# Antibody Fv edits against a Micromonospora BON domain-containing protein

The target was a BON domain-containing protein from Micromonospora: MVLPWPFPDDDARPSEPSPTPPGNDDRRIAAEVTQRLNGNRLTRRQRIVVEVQNRVVILGGTVESPDVRLTAGELAWGVHGVADVCNTLRLTNRQRPRR

The starting Fv, with heavy (HC) and light (LC) chains each numbered sequentially: VH: QVQLVQSGAEVKKPGSSVKVSCKASGGTISLYGVSWVRQAPGQGLEWMGWIKAGNGETNYAQKFQGRVIITADESSNTAYMELNSLKSEDTAVYYCAKKGPLLTSSGIQTYGLNMAIWGQGTMVTVSS VL: DIVLTQTPLSLPVSLGDQASISCRSSQSLLHSSGNNYLHWYLQKPGQSPKLLIYKASNRASGVPDRFSGSGSGTDFTLKISRVEAEDLGVYFCSQTLLTPPITFGAGTKLELK

This is the structural model for those sequences.
Amino acid sequence: MVLPWPFPDDDARPSEPSPTPPGNDDRRIAAEVTQRLNGNRLTRRQRIVVEVQNRVVILGGTVESPDVRLTAGELAWGVHGVADVCNTLRLTNRQRPRR
Amino acid sequence: QVQLVQSGAEVKKPGSSVKVSCKASGGTISLYGVSWVRQAPGQGLEWMGWIKAGNGETNYAQKFQGRVIITADESSNTAYMELNSLKSEDTAVYYCAKKGPLLTSSGIQTYGLNMAIWGQGTMVTVSS
Amino acid sequence: DIVLTQTPLSLPVSLGDQASISCRSSQSLLHSSGNNYLHWYLQKPGQSPKLLIYKASNRASGVPDRFSGSGSGTDFTLKISRVEAEDLGVYFCSQTLLTPPITFGAGTKLELK
């Protein structure tokens, strides 16, 4: 039996009674945050993980300095549609590259 | 510390408009959001809307959509709230409040949707 | 809109008492990040609100450790371990998970017996 009509409240399609959040805006936000982090001199060489859920950007990983952490948070906050930035970046022990 | 200083009290007639200013000192307004919240005499708090000064993004409570305009001027480090078509029920104290990073001693930063720093409030009285 | 219900609306105390204020949300405020987007403010007479607790349990800078926040999901509590005169005023909870609009509870007035 095929169900030919939509389910209530979610404008759900007949074959999908439970909504899966589409995350289209969250995907755009994640892409733009990642692009900004990759384009900034302070943040582009850091291992920063970007997750976006319901317009909240979650920054994870470790960075070399407080300035990098602050810059990463500001870049994420500046993306249109961002409702919050949860900046969980931790500082590492400072390790200088071998010269 | 960042401080928010608002413009002075105003008395307005029904049908007119008011524009309240909120000037930041000790920090920039452009990187963080500014909310506007009002409180009628003896009543609770009512959020009106917010702006991200840095990118110009605004959000308004549906109740005020079409009557409120929230703006910011980065050069003067000032946010503004303009409320049009005033009615007597608009009599309230109007607050600006700055969203922004909450710095802990552990170094964790969050930009939060909380309102960490508040202006002193601006009384707007609407009477005929 | 998320409705926040505070209890009690008035809480008479003696100085030195423990005080407990409840905030119940019509919907869960727990984000998948593990954060609860529930905040507490104190408004002293004639003053602007002041942030006390953000994201359920984090004290704002300069807030004494006699203030603590707890709870998750729909039920939240603010506790004051020993009330001092400077703690008197109206306490508001606020949610920022589902916006617009940001919503507030009706307030709890902490006052002397």

Every structure and outcome here is a computed prediction, and none rests on a binding measurement.

## CDR-L3 and the heavy-chain loops

The first mutant, LC P100Y in CDR-L3, was predicted to bind better than the starting design. The proline had made no steady contact, and the tyrosine only grazed target R55, while LC S33 lost its packing against target I58. These contacts did not explain the gain. This mutant became the reference, the design on which further edits were made and judged.

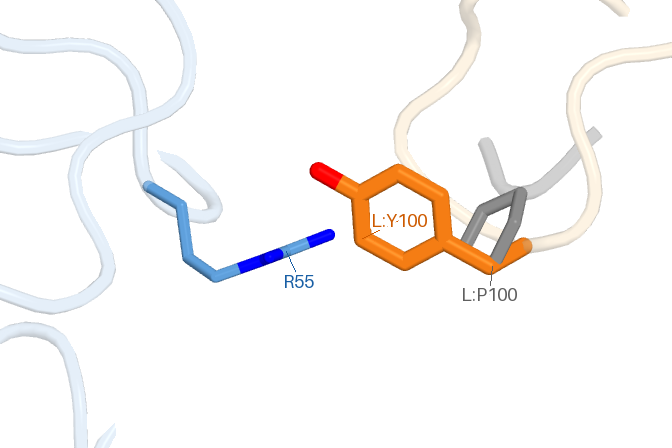
LC P100Y near target R55, with the old side chain gray, the new one orange and target residues blue. The close-ups each come from a single predicted structure, whose polar contacts are dashed; the text follows the consensus of the predictions, so the two can differ.

Combining HC Y32E, Q109Y and Y111F left predicted binding about the same, so the reference stayed. In CDR-H3, HC Y109 added packing on target R69 and L70, HC F111 also reached L70, and both kept their backbone hydrogen bonds. In CDR-H1, however, HC E32 put a negative charge near target E74, which HC L31 no longer packed against. Better helix packing and charge repulsion may have cancelled out.

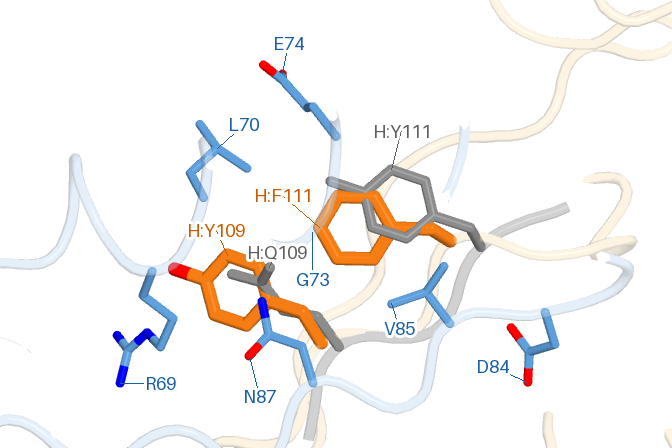
HC Y111F and Q109Y with target R69, L70, G73, V85 and N87.

HC K52Y, E57P and Y111T together were predicted to bind far worse, and no reliable pose emerged. In CDR-H2, HC K52 had packed on target W77 and hydrogen-bonded to the backbone of W77, V79 and V82, where a helix ends in a loop. HC E57 had engaged target H80 and G81, and HC Y111 had covered target G73 and V85. Tyrosine is a poor substitute for an amine serving several carbonyls, but any of the three edits could have been responsible.

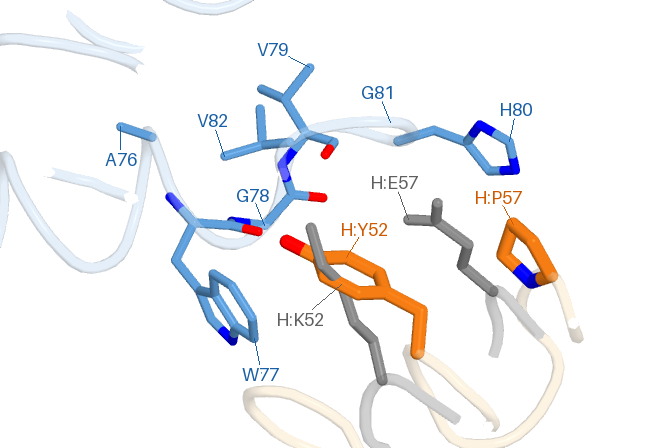
HC K52Y and E57P laid onto the reference pose, beside target W77, V79, H80, G81 and V82.

On its own, HC Y111K was expected to hurt. The pose shifted, and the lysine formed a salt bridge with target E74 and packed on W77. It gave up the ring's packing on target G73 and V85, along with the backbone pairing to V85. Glycine leaves a flat patch on a helix, and an aromatic ring there was probably worth more than the new charge pair.

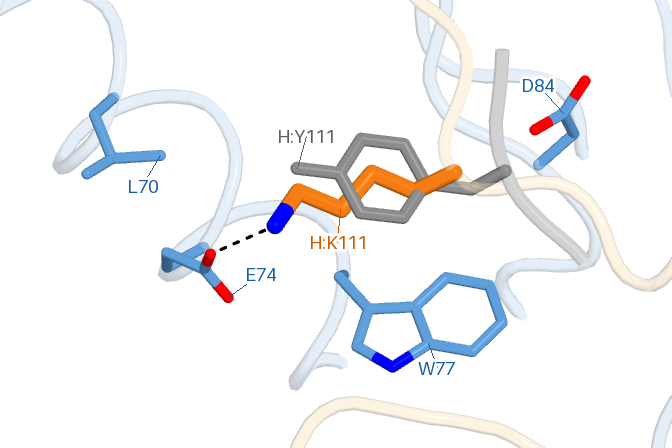
HC Y111K with target L70, E74, W77 and D84, the old binder laid onto the new pose.

## CDR-L1 and the heavy-chain contacts near A83 and G78

Predicted binding was worse with LC Y37F in CDR-L1. The tyrosine had packed on target D84 and hydrogen-bonded to it, whereas the phenylalanine lay against target V56 in a shifted pose. LC S33 regained target I58, but the salt bridge from LC K55 to target D84 was lost. The hydroxyl apparently helped organize the polar contacts around that aspartate.

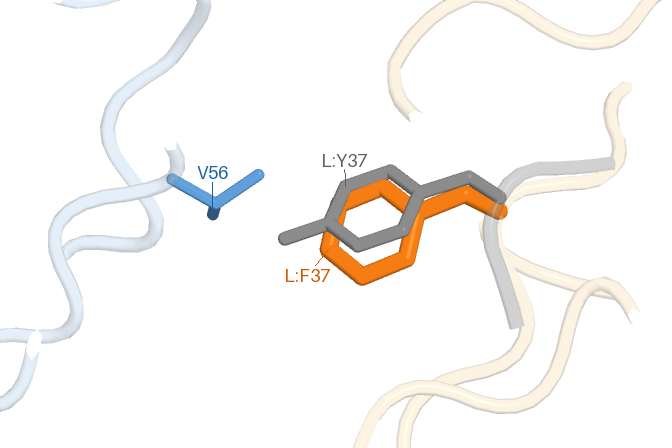
LC Y37F beside target V56, the old binder laid onto the new pose.

The LC H31R mutant was predicted to bind far worse. This CDR-L1 histidine had hydrogen-bonded to the backbone of target Q53 and N54 while packing on both and on V56. Arginine kept only the packing on N54, and the pose moved. A compact ring that can pack and hydrogen-bond at once seemed to suit this turn better than a long, charged chain.

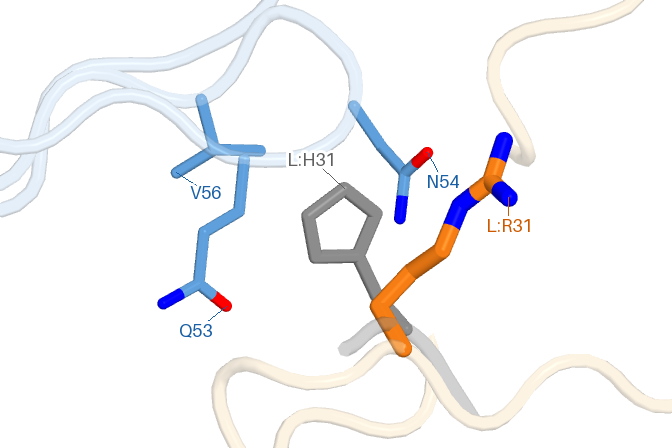
LC H31R with target Q53, N54 and V56.

HC L113K in CDR-H3 was expected neither to help nor to hurt, and was not kept. Leucine had packed on target A83, which lysine only brushed. That small hydrophobic contact probably contributed little.

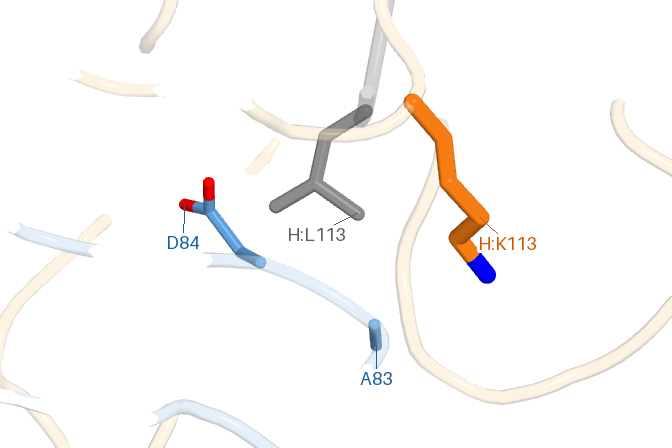
HC L113K near target A83 and D84.

For HC G33Y and G112Y with LC Y37I, the prediction was far worse binding, without a dependable pose. HC G33 in CDR-H1 had lightly touched target W77, and HC G112 in CDR-H3 had done the same at target A83. Tyrosines may have crowded these spots or distorted the loops, while isoleucine could not supply the hydrogen bond to target D84. The individual effects could not be separated.

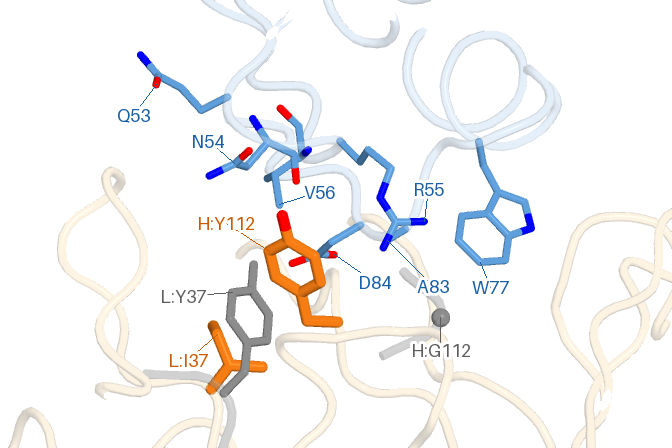
HC G112Y and LC Y37I laid onto the reference pose, with target V56, W77, A83 and D84.

HC N55L in CDR-H2 was expected to hurt binding. Asparagine had hydrogen-bonded to the backbone of target G78, the last residue of the helix, and leucine packed on G78 and H80 instead. Carbonyls at the end of a helix lack their usual partners, so a donor likely served better than a hydrophobic side chain.

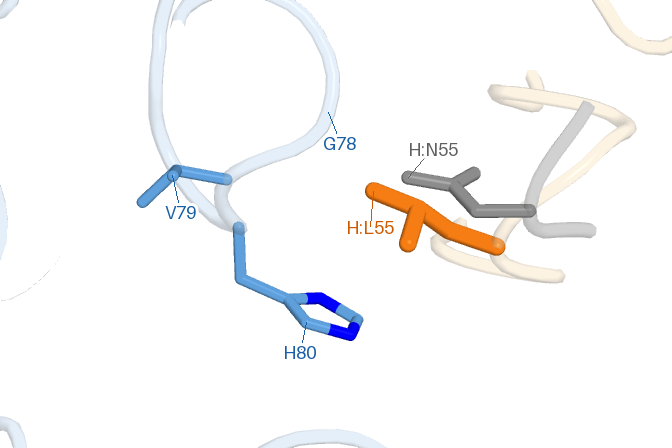
HC N55L beside target G78, V79 and H80.

With LC Y37H, the Fv was predicted to bind far worse, and no trustworthy pose was found. Histidine can donate a hydrogen bond, but it is shorter and may not have reached target D84 as tyrosine had. The contacts could not show why it fared worse than phenylalanine.

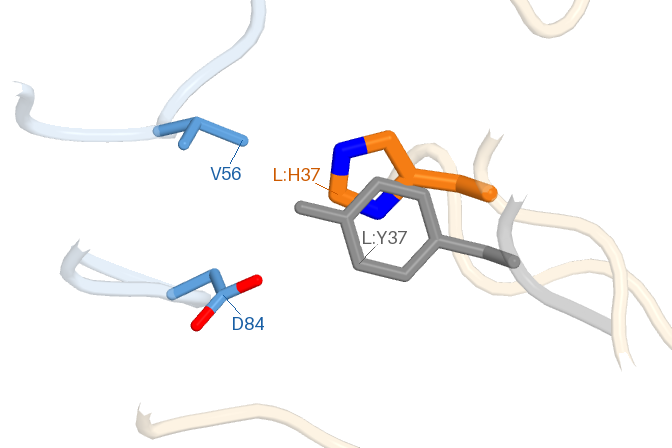
LC Y37H with target V56 and D84.

## CDR-H3 along the target's strand

HC L113M was predicted to bind better and became the new reference. Leucine had packed on target A83, yet methionine made no steady target contact in this model, so the contacts left the gain unexplained.

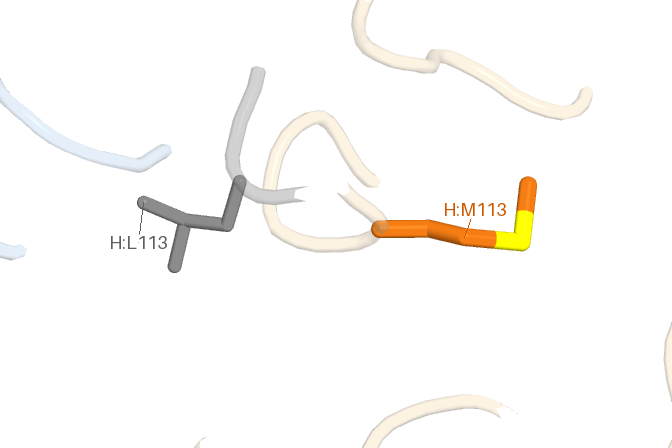
HC L113M, the old binder laid onto the new pose, with no target residue close enough to be drawn.

The mutant carrying HC Y111F, N114Q and A116P was also predicted to bind better, and all three edits were carried forward. HC F111 kept the packing on target G73, W77 and V85 and the backbone pairing with V85, adding packing on E74 and a backbone hydrogen bond to D84. HC positions 114 and 116 made no steady contact before or after. As the pose shifted, HC Y32 packed on and hydrogen-bonded to target E74, and LC S32 hydrogen-bonded to target N54. A reshaped loop may have seated the Fv better, though no single edit could be credited.

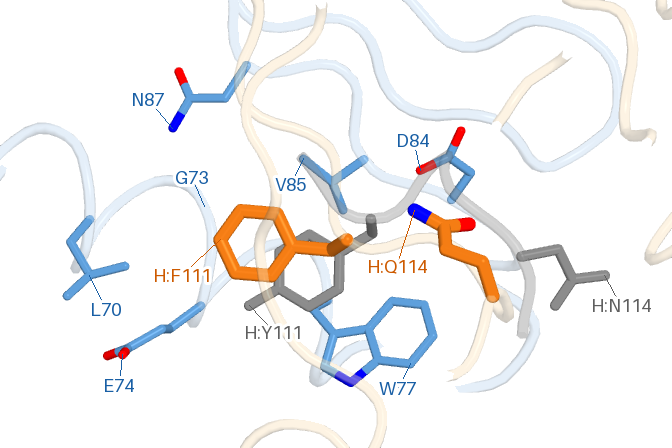
HC Y111F and N114Q with target G73, E74, W77, D84 and V85.

Tried alone, HC Q109Y was expected to hurt. In this reference, glutamine packed on target L70 and N87 and hydrogen-bonded to N87 through both backbone and side chain. Tyrosine added packing on target R69 but lost the side-chain bond, which was probably the more valuable contact. Glutamine had lacked that bond in the earlier reference, where the same edit was part of a neutral combination.

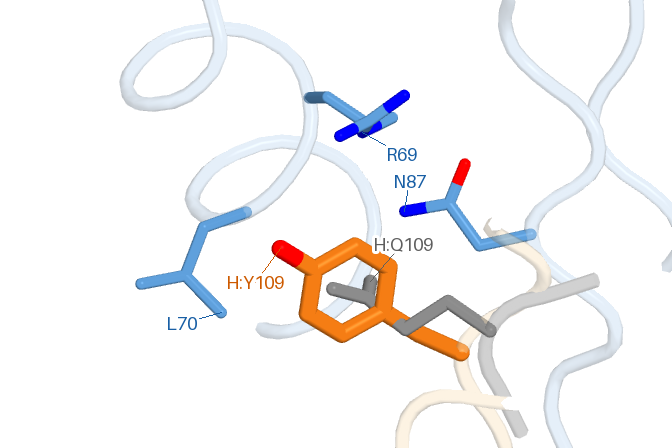
HC Q109Y with target R69, L70 and N87.

Reverting with HC M113L made no clear difference to predicted binding, and methionine stayed. It packed on target A83 in this reference, while leucine only skimmed W77 and A83. Methionine's earlier advantage therefore seemed to depend on its surroundings.

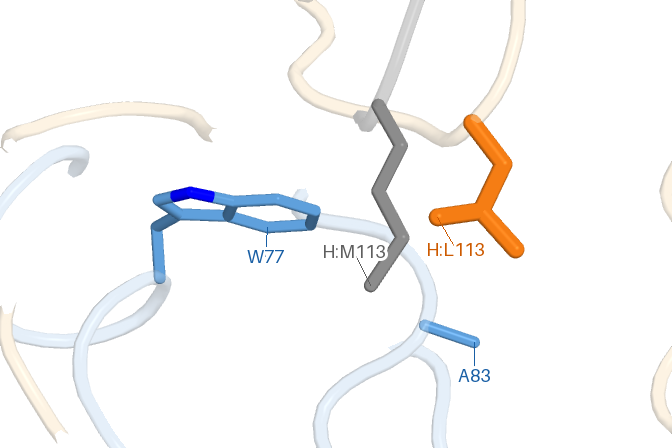
HC M113L near target W77 and A83.

## CDR-H2, CDR-H3 and CDR-L1 together

HC E57L and Q109Y with LC H31W gave a mutant predicted to bind far worse, and it had no convincing pose. The edits replaced side chains that had hydrogen-bonded at three separate places: target G81, N87, and the Q53–N54 turn. HC Q109Y alone had been less damaging, so the other edits probably added to the loss, perhaps because leucine cannot hydrogen-bond through its side chain and tryptophan was too bulky.

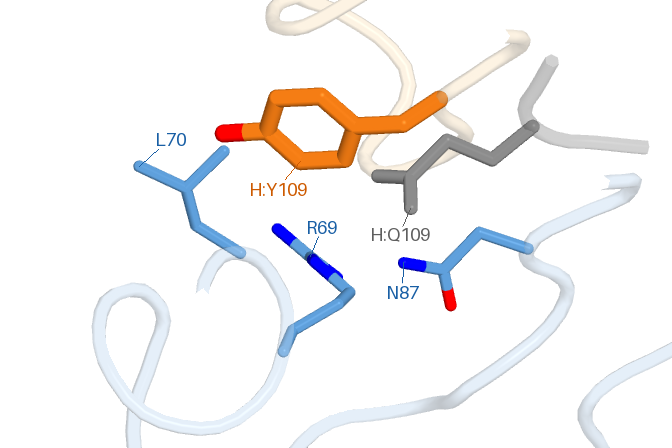
HC Q109Y with target R69, L70 and N87.

HC E57W and Q109G plus LC S33V were expected to hurt badly. HC W57 packed on target V79 and H80 but lost the bond to G81, and HC G109 made no steady contact. LC V33 packed on target Q53, V56 and I58, where serine had only brushed the first two.

In the shifted pose, HC S106 and I108 reached target R69. However, HC I108 left target T88, HC T110 lost its hydrogen bond to target D84, and HC F111 lost its backbone pairing with target V85. CDR-H3 seemed to have slipped off the strand, though no one edit could be blamed.

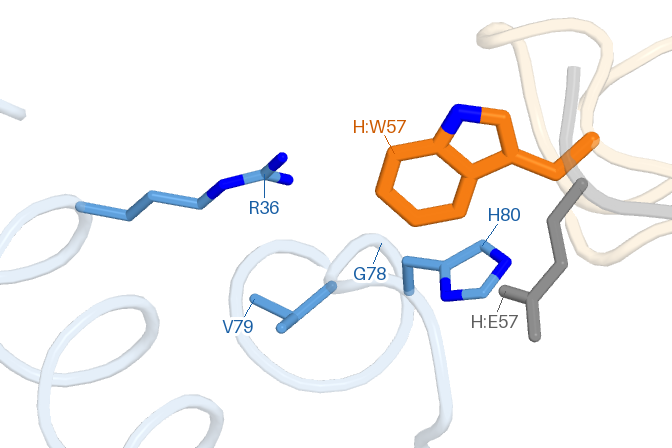
HC E57W with target R36, G78, V79 and H80, the old binder laid onto the new pose.

## The complete interface

The best design carried LC P100Y and HC Y111F, L113M, N114Q and A116P. It was predicted to bind far better than the start, with moderate confidence in the modelled interface.

Its sequence was: VH: QVQLVQSGAEVKKPGSSVKVSCKASGGTISLYGVSWVRQAPGQGLEWMGWIKAGNGETNYAQKFQGRVIITADESSNTAYMELNSLKSEDTAVYYCAKKGPLLTSSGIQTFGMQMPIWGQGTMVTVSS VL: DIVLTQTPLSLPVSLGDQASISCRSSQSLLHSSGNNYLHWYLQKPGQSPKLLIYKASNRASGVPDRFSGSGSGTDFTLKISRVEAEDLGVYFCSQTLLTYPITFGAGTKLELK

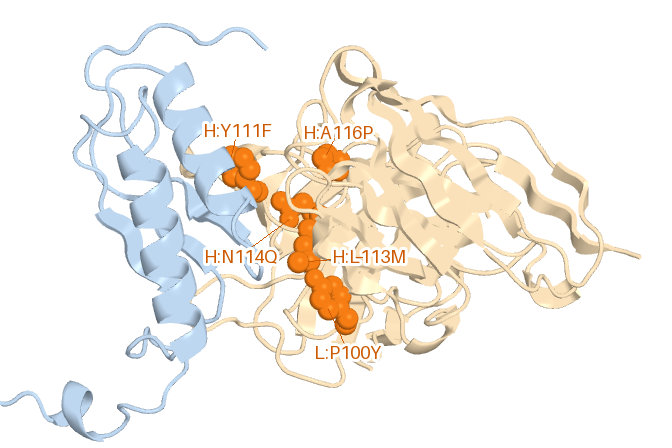
The whole final complex, with the target pale blue, the binder pale orange and side chains that differ from the start as orange spheres.

The predictions favored a CDR-H3 that paired backbone to backbone with target V85 and N87. They favored glutamine at HC 109 for its extra bond to target N87, and an aromatic ring at HC 111 over target G73, W77 and V85. HC 113 was comparatively tolerant.

On either side, the favored designs kept well-placed polar groups. HC K52, N55 and E57 bonded to the target backbone around the helix end, although only N55 was tested alone. HC Y32 met target E74, and LC H31 fitted the target's Q53–N54 turn. Target D84 was best served by tyrosine at LC 37, supported by LC K55 and HC T110.

The main thing to avoid, by these predictions, was trading those hydrogen bonds for hydrophobic packing, or the ring at HC 111 for a charge. Combinations that replaced several of these contacts with very different side chains fared especially poorly.